Client: How does a nanobody grip a site that mixes glycine-rich strands, aromatic side chains and an acidic stretch? The target is a Nudix hydrolase domain-containing protein from Alphaproteobacteria.

Target sequence: MTKYPEQPVPGVGVVVFKENNVLVIKRRNPPRKGQWSIPGGKQKLGETWQDTAKREVREETGIEIRLIGLVDVVDAIIEDDKKNKNGKINRGPLRKKTNVAYHYTLIDCAAYWESGSLMAGSDATEAEWWPIDRLKELQLWSETERIIQKAKSLRNKEMNVER

Starting nanobody: QVQLQESGGGLVEAGGSLRLSCLGSGLSLSGLDMGWFRQAPGKEREFVASIAARDGSTNYADSVKGRFTISRDNAKNTVYLQMSSLKPEDTAVYYCAGRPSGPFDVWGQGTQVTVSS

Predicted complex (target, then binder):
């Protein structure tokens, strides 16, 4: 993790549907052991965000996907508490580079399962198809749950376009 | 170095109360989804409570609903877990966690809570 980055770090998250299920992963390594989330990771130099989505899902779960589309773009901008000691916390609408401890641009997208069977990939992860109707049982971070619901709406809209 | 530091754990009798604190150091917590998790000996770490950055909404594990309350104080860069009506089965190491981005979480070292019968 790069603290005080010179530029935003792009990342991609992928909501993968198979029928009425969504793909969730659980990393086995601390600190995230036992916490479910969606597949995703950092964009590599030379990749489109679509390339990143396909690669990360394949690496983490062993499956191939067909993209539906973009769900949301979210900035995760985390300020440094130490640099605000001088009482310059309220600096107006724009953040200065020197106050930013971490900055990710998160591109969240939706996809369908296309082929392959689940198997744990890198980082010793578990993967599971989970019923969308039972998401509350997983105790997801609220932002993850929000993105999944938004992806569900996008999928429903795509299914209805032919009408 | 970015750190989440839990405090307020200890030994308490069943039926008692404790308030855990999670202080952010080198990281503003105001933009993070924050949560508490716990791990009892020989068991998997489990979710306890969360509070969303976007709208302040809270979520709780069924086992703690009505007994525990998560809150945050952004001015103090701190998240709290108020625990009431404690039971021996609440004995665990409690961890504070925050989510700055999808592929990355920040975790504390944990604080021991022991509830005696």

Consultant: It has to cover nonpolar surface while satisfying the polar groups it buries. Every structure and outcome here comes from computation, not experiment. Numbering is sequential along each chain, with no antibody scheme.

Client: Take the binder swap leucine 27 to tyrosine, in CDR1. The leucine rests against the target's Ile78 and Tyr102.

Consultant: Predicted affinity is lower. The mutant cannot be placed reliably, so contacts offer no explanation.

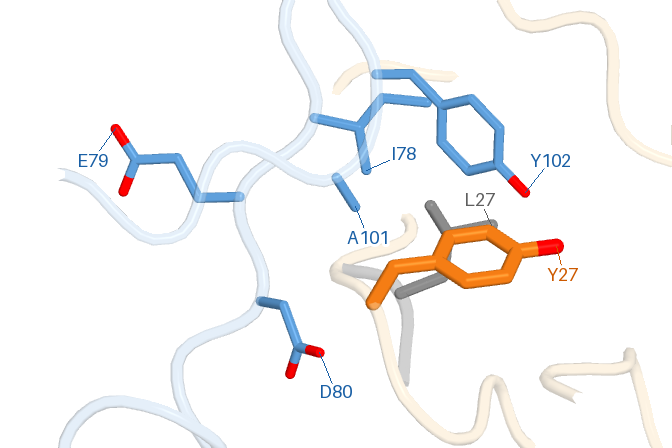
Leucine 27 to tyrosine, with the old side chain gray, the new one orange, and target residues including Ile78 and Tyr102 blue. These views use one predicted model apiece and draw its polar contacts as dashes; the discussion ignores those that don't recur across predictions.

Client: And leucine 32 to phenylalanine? That CDR1 leucine also touches target Ile78.

Consultant: It is expected to hurt badly. The pose is uncertain again, so crowding is only a guess. The starting nanobody remains the working design.

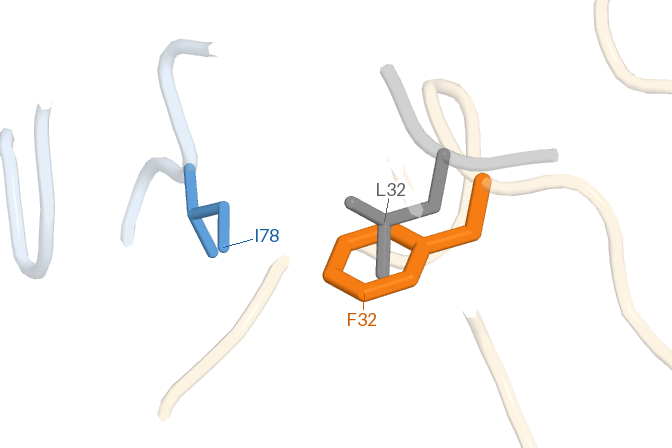
Leucine 32 to phenylalanine, beside target Ile78.

Client: In CDR3, what about proline 103 to phenylalanine with aspartate 105 to glutamate? Both old residues contact target Arg32, the proline through a backbone hydrogen bond.

Consultant: The pair comes out far ahead in the prediction and enters the working design. Phe103 lies against target Gly11, Val12, Gly40, Gly41 and Leu106, while Glu105 hydrogen-bonds to target Trp141 and the Gln35 backbone. The glycines probably leave room for a flat ring, and glutamate reaches farther than aspartate, but the credit cannot be divided.

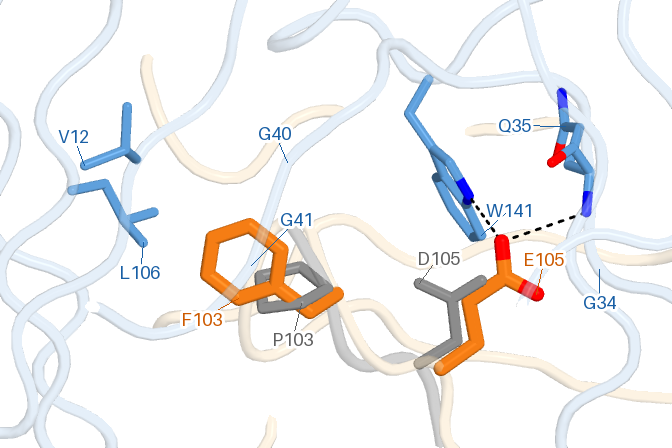
Proline 103 to phenylalanine and aspartate 105 to glutamate, with target Gln35, Gly40, Gly41 and Trp141.

Client: Now leucine 32 to alanine, phenylalanine 103 to tyrosine and valine 106 to threonine? Leu32 meets target Ile78, Phe103 covers the glycine patch, and Val106 grazes target Met1.

Consultant: Together they are predicted to weaken binding greatly. Ala32 hardly reaches Ile78, Tyr103 hydrogen-bonds to the target's Val12 backbone but leaves Leu106, and Thr106 has no lasting partner. Lost nonpolar contact is plausible, though no swap is isolated.

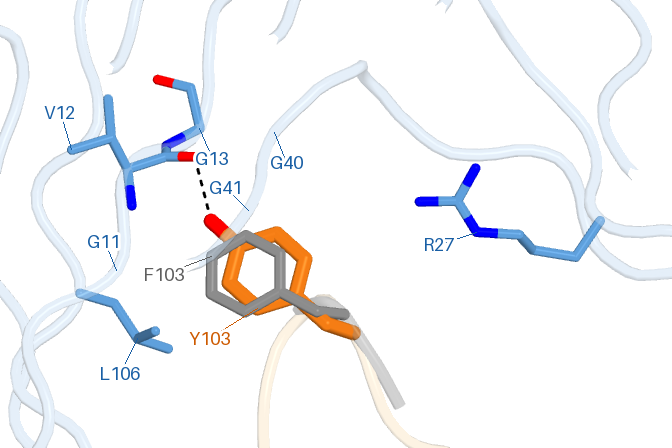
Phenylalanine 103 to tyrosine, among target Gly11, Val12, Gly40 and Gly41.

Client: What of serine 28 to threonine? This CDR1 serine pairs backbone to backbone with target Glu79.

Consultant: Predicted affinity is much lower. Thr28 only brushes target Glu79 and Asp81, and the missing backbone hydrogen bond is the likely cost. Why one added methyl disrupts it is unclear.

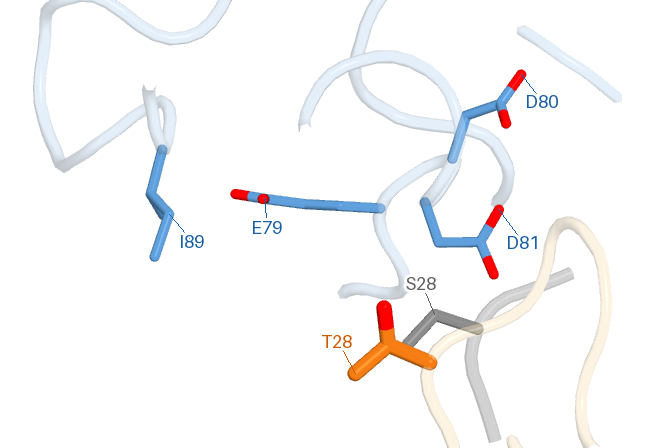
Serine 28 to threonine, near target Glu79 and Asp81.

Client: Suppose leucine 27 to tyrosine returns, now alongside Phe103 and Glu105. The leucine still touches target Ile78 and Tyr102.

Consultant: It comes out far behind in the prediction. Tyr27 keeps both partners and hydrogen-bonds to Tyr102, but binder Gln3 and Gly26 lose hydrogen bonds to the target. The larger ring may displace its neighbours.

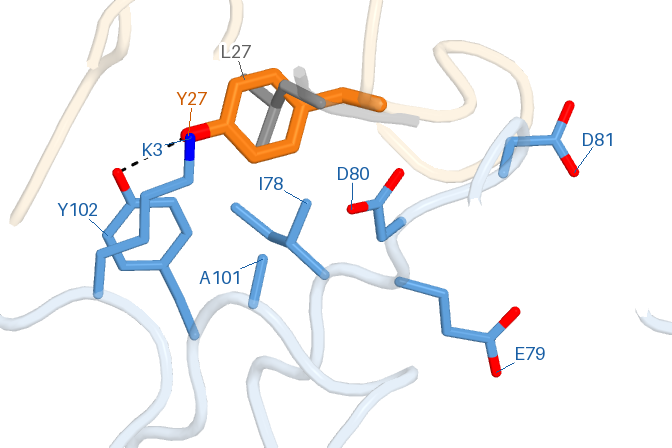
Leucine 27 to tyrosine, with target Lys3, Ile78, Ala101 and Tyr102.

Client: And leucine 27 to lysine, at that same contact, plus methionine 34 to leucine? The CDR1 methionine skims target Trp141.

Consultant: This mutant is predicted to be strongly deleterious. It has no dependable pose; a charge on a nonpolar patch is one possible cause.

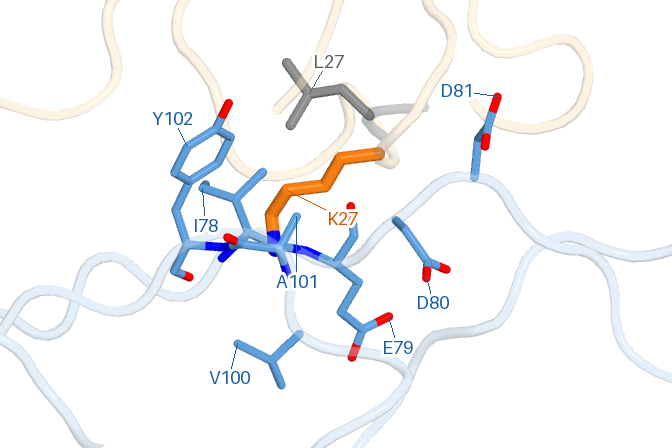
Leucine 27 to lysine, laid onto the earlier design's pose near target Ile78 and Tyr102.

Client: How about glycine 102 to leucine in CDR3? The glycine makes only glancing contact with target Arg27, Ser37 and Leu106.

Consultant: That is predicted to strengthen binding, and it is kept. Leu102 nestles against target Ile38, and its backbone hydrogen-bonds to target Arg27. It probably fills space that glycine leaves empty.

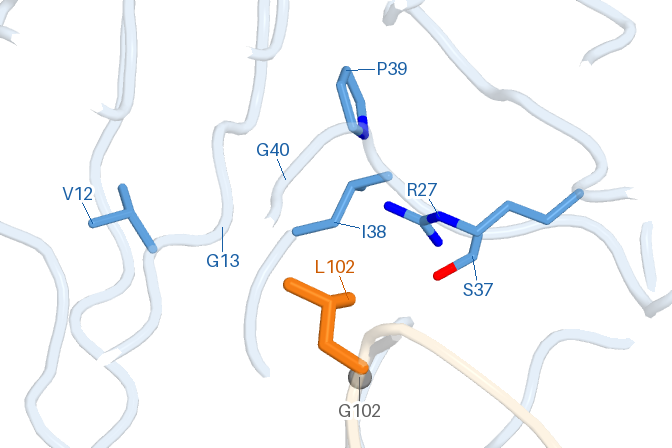
Glycine 102 to leucine, among target Arg27, Ser37 and Ile38.

Client: What about arginine 99 to isoleucine? This CDR3 arginine hydrogen-bonds to target Ser37 and Thr144 and leans on Trp141.

Consultant: It is expected to hurt substantially, so the working design stands. Ile99 retains the Trp141 contact but neither hydrogen bond. That loss may contribute, as may a poor fit of the branched side chain.

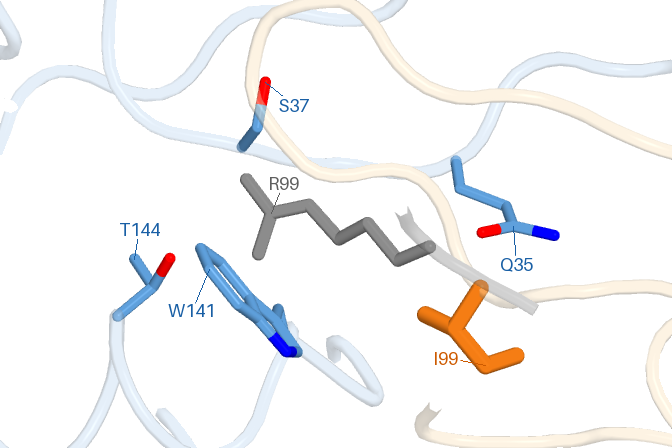
Arginine 99 to isoleucine, with target Ser37, Trp141 and Thr144.

Client: Then serine 28 to arginine, methionine 34 to alanine and arginine 99 to leucine? The serine pairs with target Glu79, the methionine skims Trp141, and the arginine has those same three partners.

Consultant: Predicted affinity is higher, and all three carry forward. Arg28 preserves the backbone pairing and adds contact with target Asp80, plausibly suiting that acidic stretch. Ala34 scarcely meets Trp141, while Leu99 rests on it. The hydrogen bonds of Arg99 thus look dispensable here: leucine may fit better than isoleucine, or the other swaps may compensate.

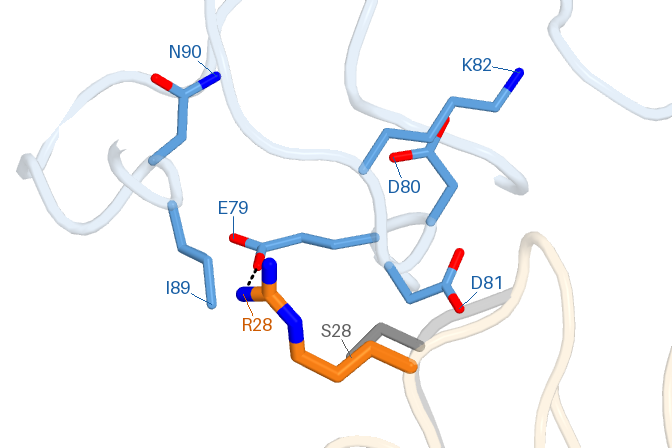
Serine 28 to arginine, beside target Glu79, Asp80 and Asp81.

Client: What does leucine 99 to glycine do, given the leucine's contact with target Trp141?

Consultant: It is predicted to weaken binding. Gly99 nearly loses the tryptophan, suggesting that covering its ring matters.

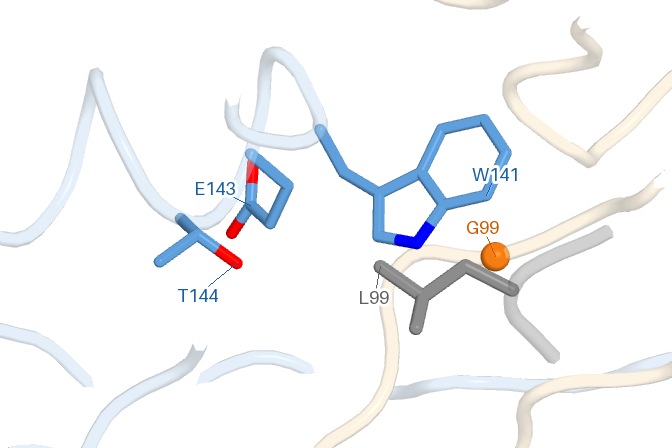
Leucine 99 to glycine, near target Trp141, Glu143 and Thr144.

Client: Consider leucine 27 to histidine with phenylalanine 103 to glutamine. The leucine touches target Ile78 and Tyr102, the phenylalanine the glycine patch and Leu106.

Consultant: The mutant falls far behind in the prediction. His27 keeps both partners. Gln103 hydrogen-bonds to target Arg27 and the Gly40 backbone but covers much less of the patch. Polar bonds seem a poor replacement for the ring, although histidine may share the blame.

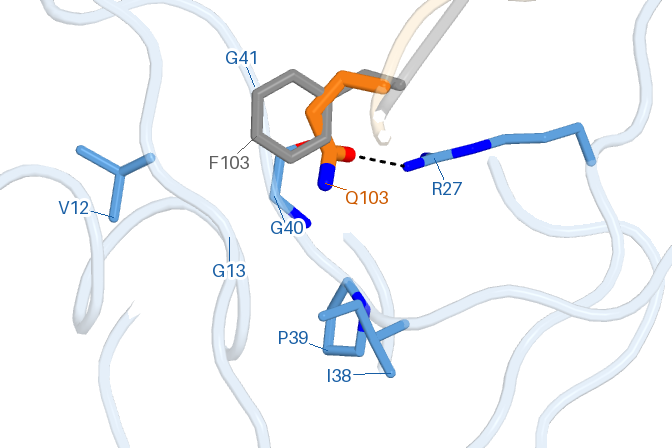
Phenylalanine 103 to glutamine, with target Arg27, Gly40 and Gly41.

Client: And leucine 27 to phenylalanine with phenylalanine 104 to methionine, in CDR3? Both old residues touch target Tyr102; Leu27 also meets Ile78, and Phe104 meets Met1.

Consultant: Predicted affinity is far lower. The pose shifts: Phe27 keeps only Ile78, Met104 contacts target Ile78, Tyr102 and Tyr104, and binder Gln3 loses its hydrogen bonds. Bulk at position 27 may again be disruptive, but either swap could be responsible.

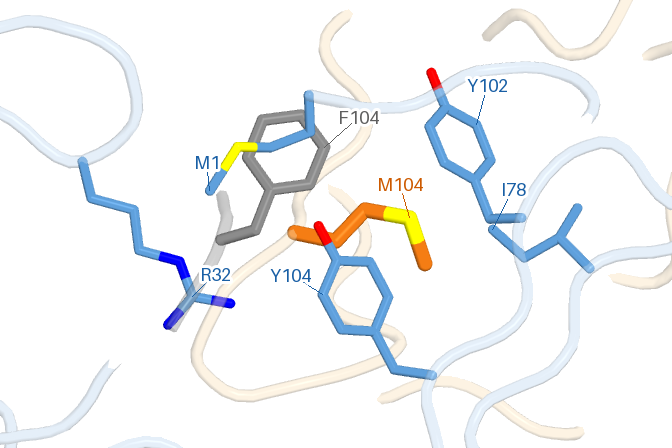
Phenylalanine 104 to methionine, among target Met1, Ile78, Tyr102 and Tyr104.

Client: What about phenylalanine 103 to aspartate alone, replacing the ring on the target's glycine patch?

Consultant: That is expected to hurt severely. Asp103 just grazes target Arg27 and Gly41, and binder Leu102 loses target Ile38. A short carboxylate probably covers too little and is costly to remove from water.

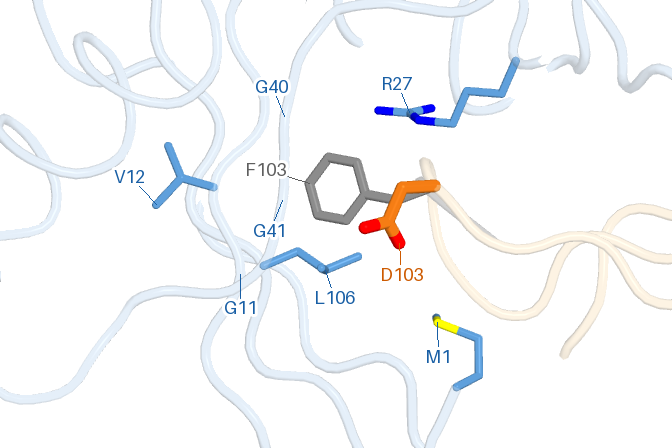
Phenylalanine 103 to aspartate, near target Arg27, Gly41 and Leu106.

Client: How do arginine 28 to lysine and phenylalanine 104 to methionine fare? The arginine contacts target Glu79 and Asp80, the phenylalanine Met1 and Tyr102.

Consultant: They are predicted to be deleterious. Lys28 keeps the backbone pairing and adds a salt bridge to Glu79, while Met104 holds Tyr102 but not Met1. Losing the ring may outweigh the salt bridge, though the effects are not separated.

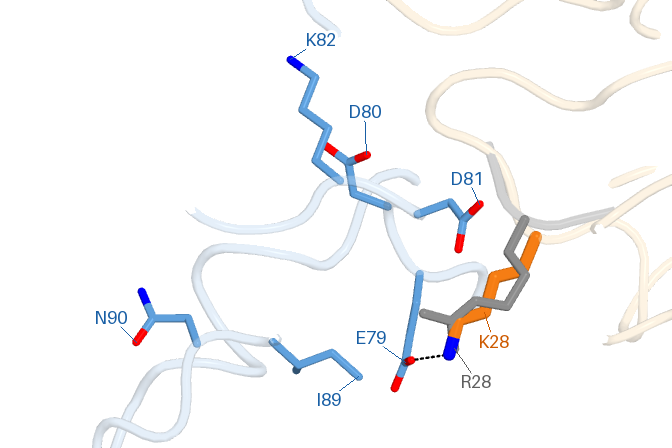
Arginine 28 to lysine, beside target Glu79, Asp80 and Asp81.

Client: And arginine 28 to valine alone, at that contact with target Glu79 and Asp80?

Consultant: It is predicted to be neutral, so Arg28 stays. Val28 keeps the backbone pairing and touches target Glu79 and Asp81, suggesting that the pairing matters more than charge. Valine is branched like threonine, so branching alone cannot explain the threonine result in the earlier design.

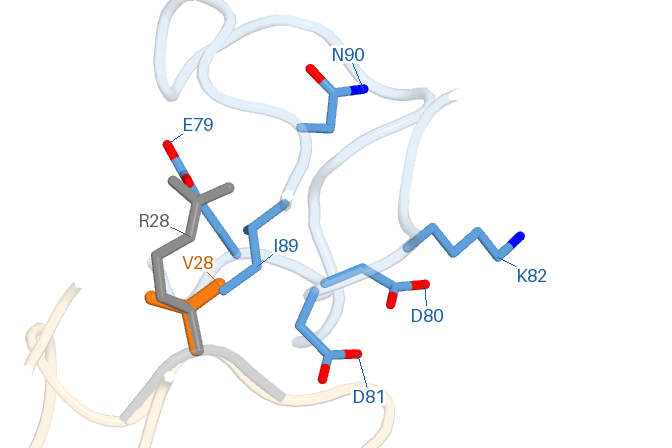
Arginine 28 to valine, with target Glu79, Asp80 and Asp81.

Client: Which design is best overall?

Consultant: The one carrying Arg28, Ala34, Leu99, Leu102, Phe103 and Glu105. Its predicted affinity is much higher than the starting nanobody's, and its interface is modelled with confidence.

Final sequence: QVQLQESGGGLVEAGGSLRLSCLGSGLRLSGLDAGWFRQAPGKEREFVASIAARDGSTNYADSVKGRFTISRDNAKNTVYLQMSSLKPEDTAVYYCAGLPSLFFEVWGQGTQVTVSS

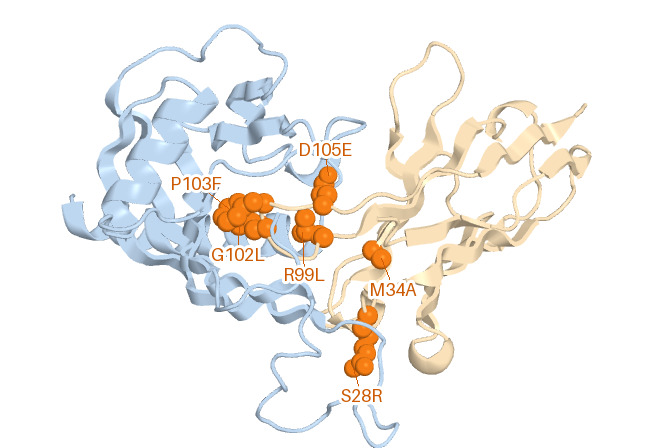
The whole final complex, with the target pale blue, the binder pale orange, and side chains that differ from the start as orange spheres.

Client: So what does this target want from a binder?

Consultant: The predictions favor a largely nonpolar CDR3: phenylalanine at 103 on the target's glycine patch, leucine at 102 against Ile38, leucine at 99 against Trp141, and probably phenylalanine at 104. Glu105 adds hydrogen bonds, though its separate contribution is unknown. In CDR1 they favor leucines at 27 and 32 against target Ile78, and a residue at 28 that preserves backbone pairing with Glu79.

They disfavor rings or charge at 27, phenylalanine or alanine at 32, threonine at 28, isoleucine or glycine at 99, and polar groups at 103, with some of that evidence coming from combined swaps. An extra hydrogen bond is not expected to help when it comes at the cost of these nonpolar contacts.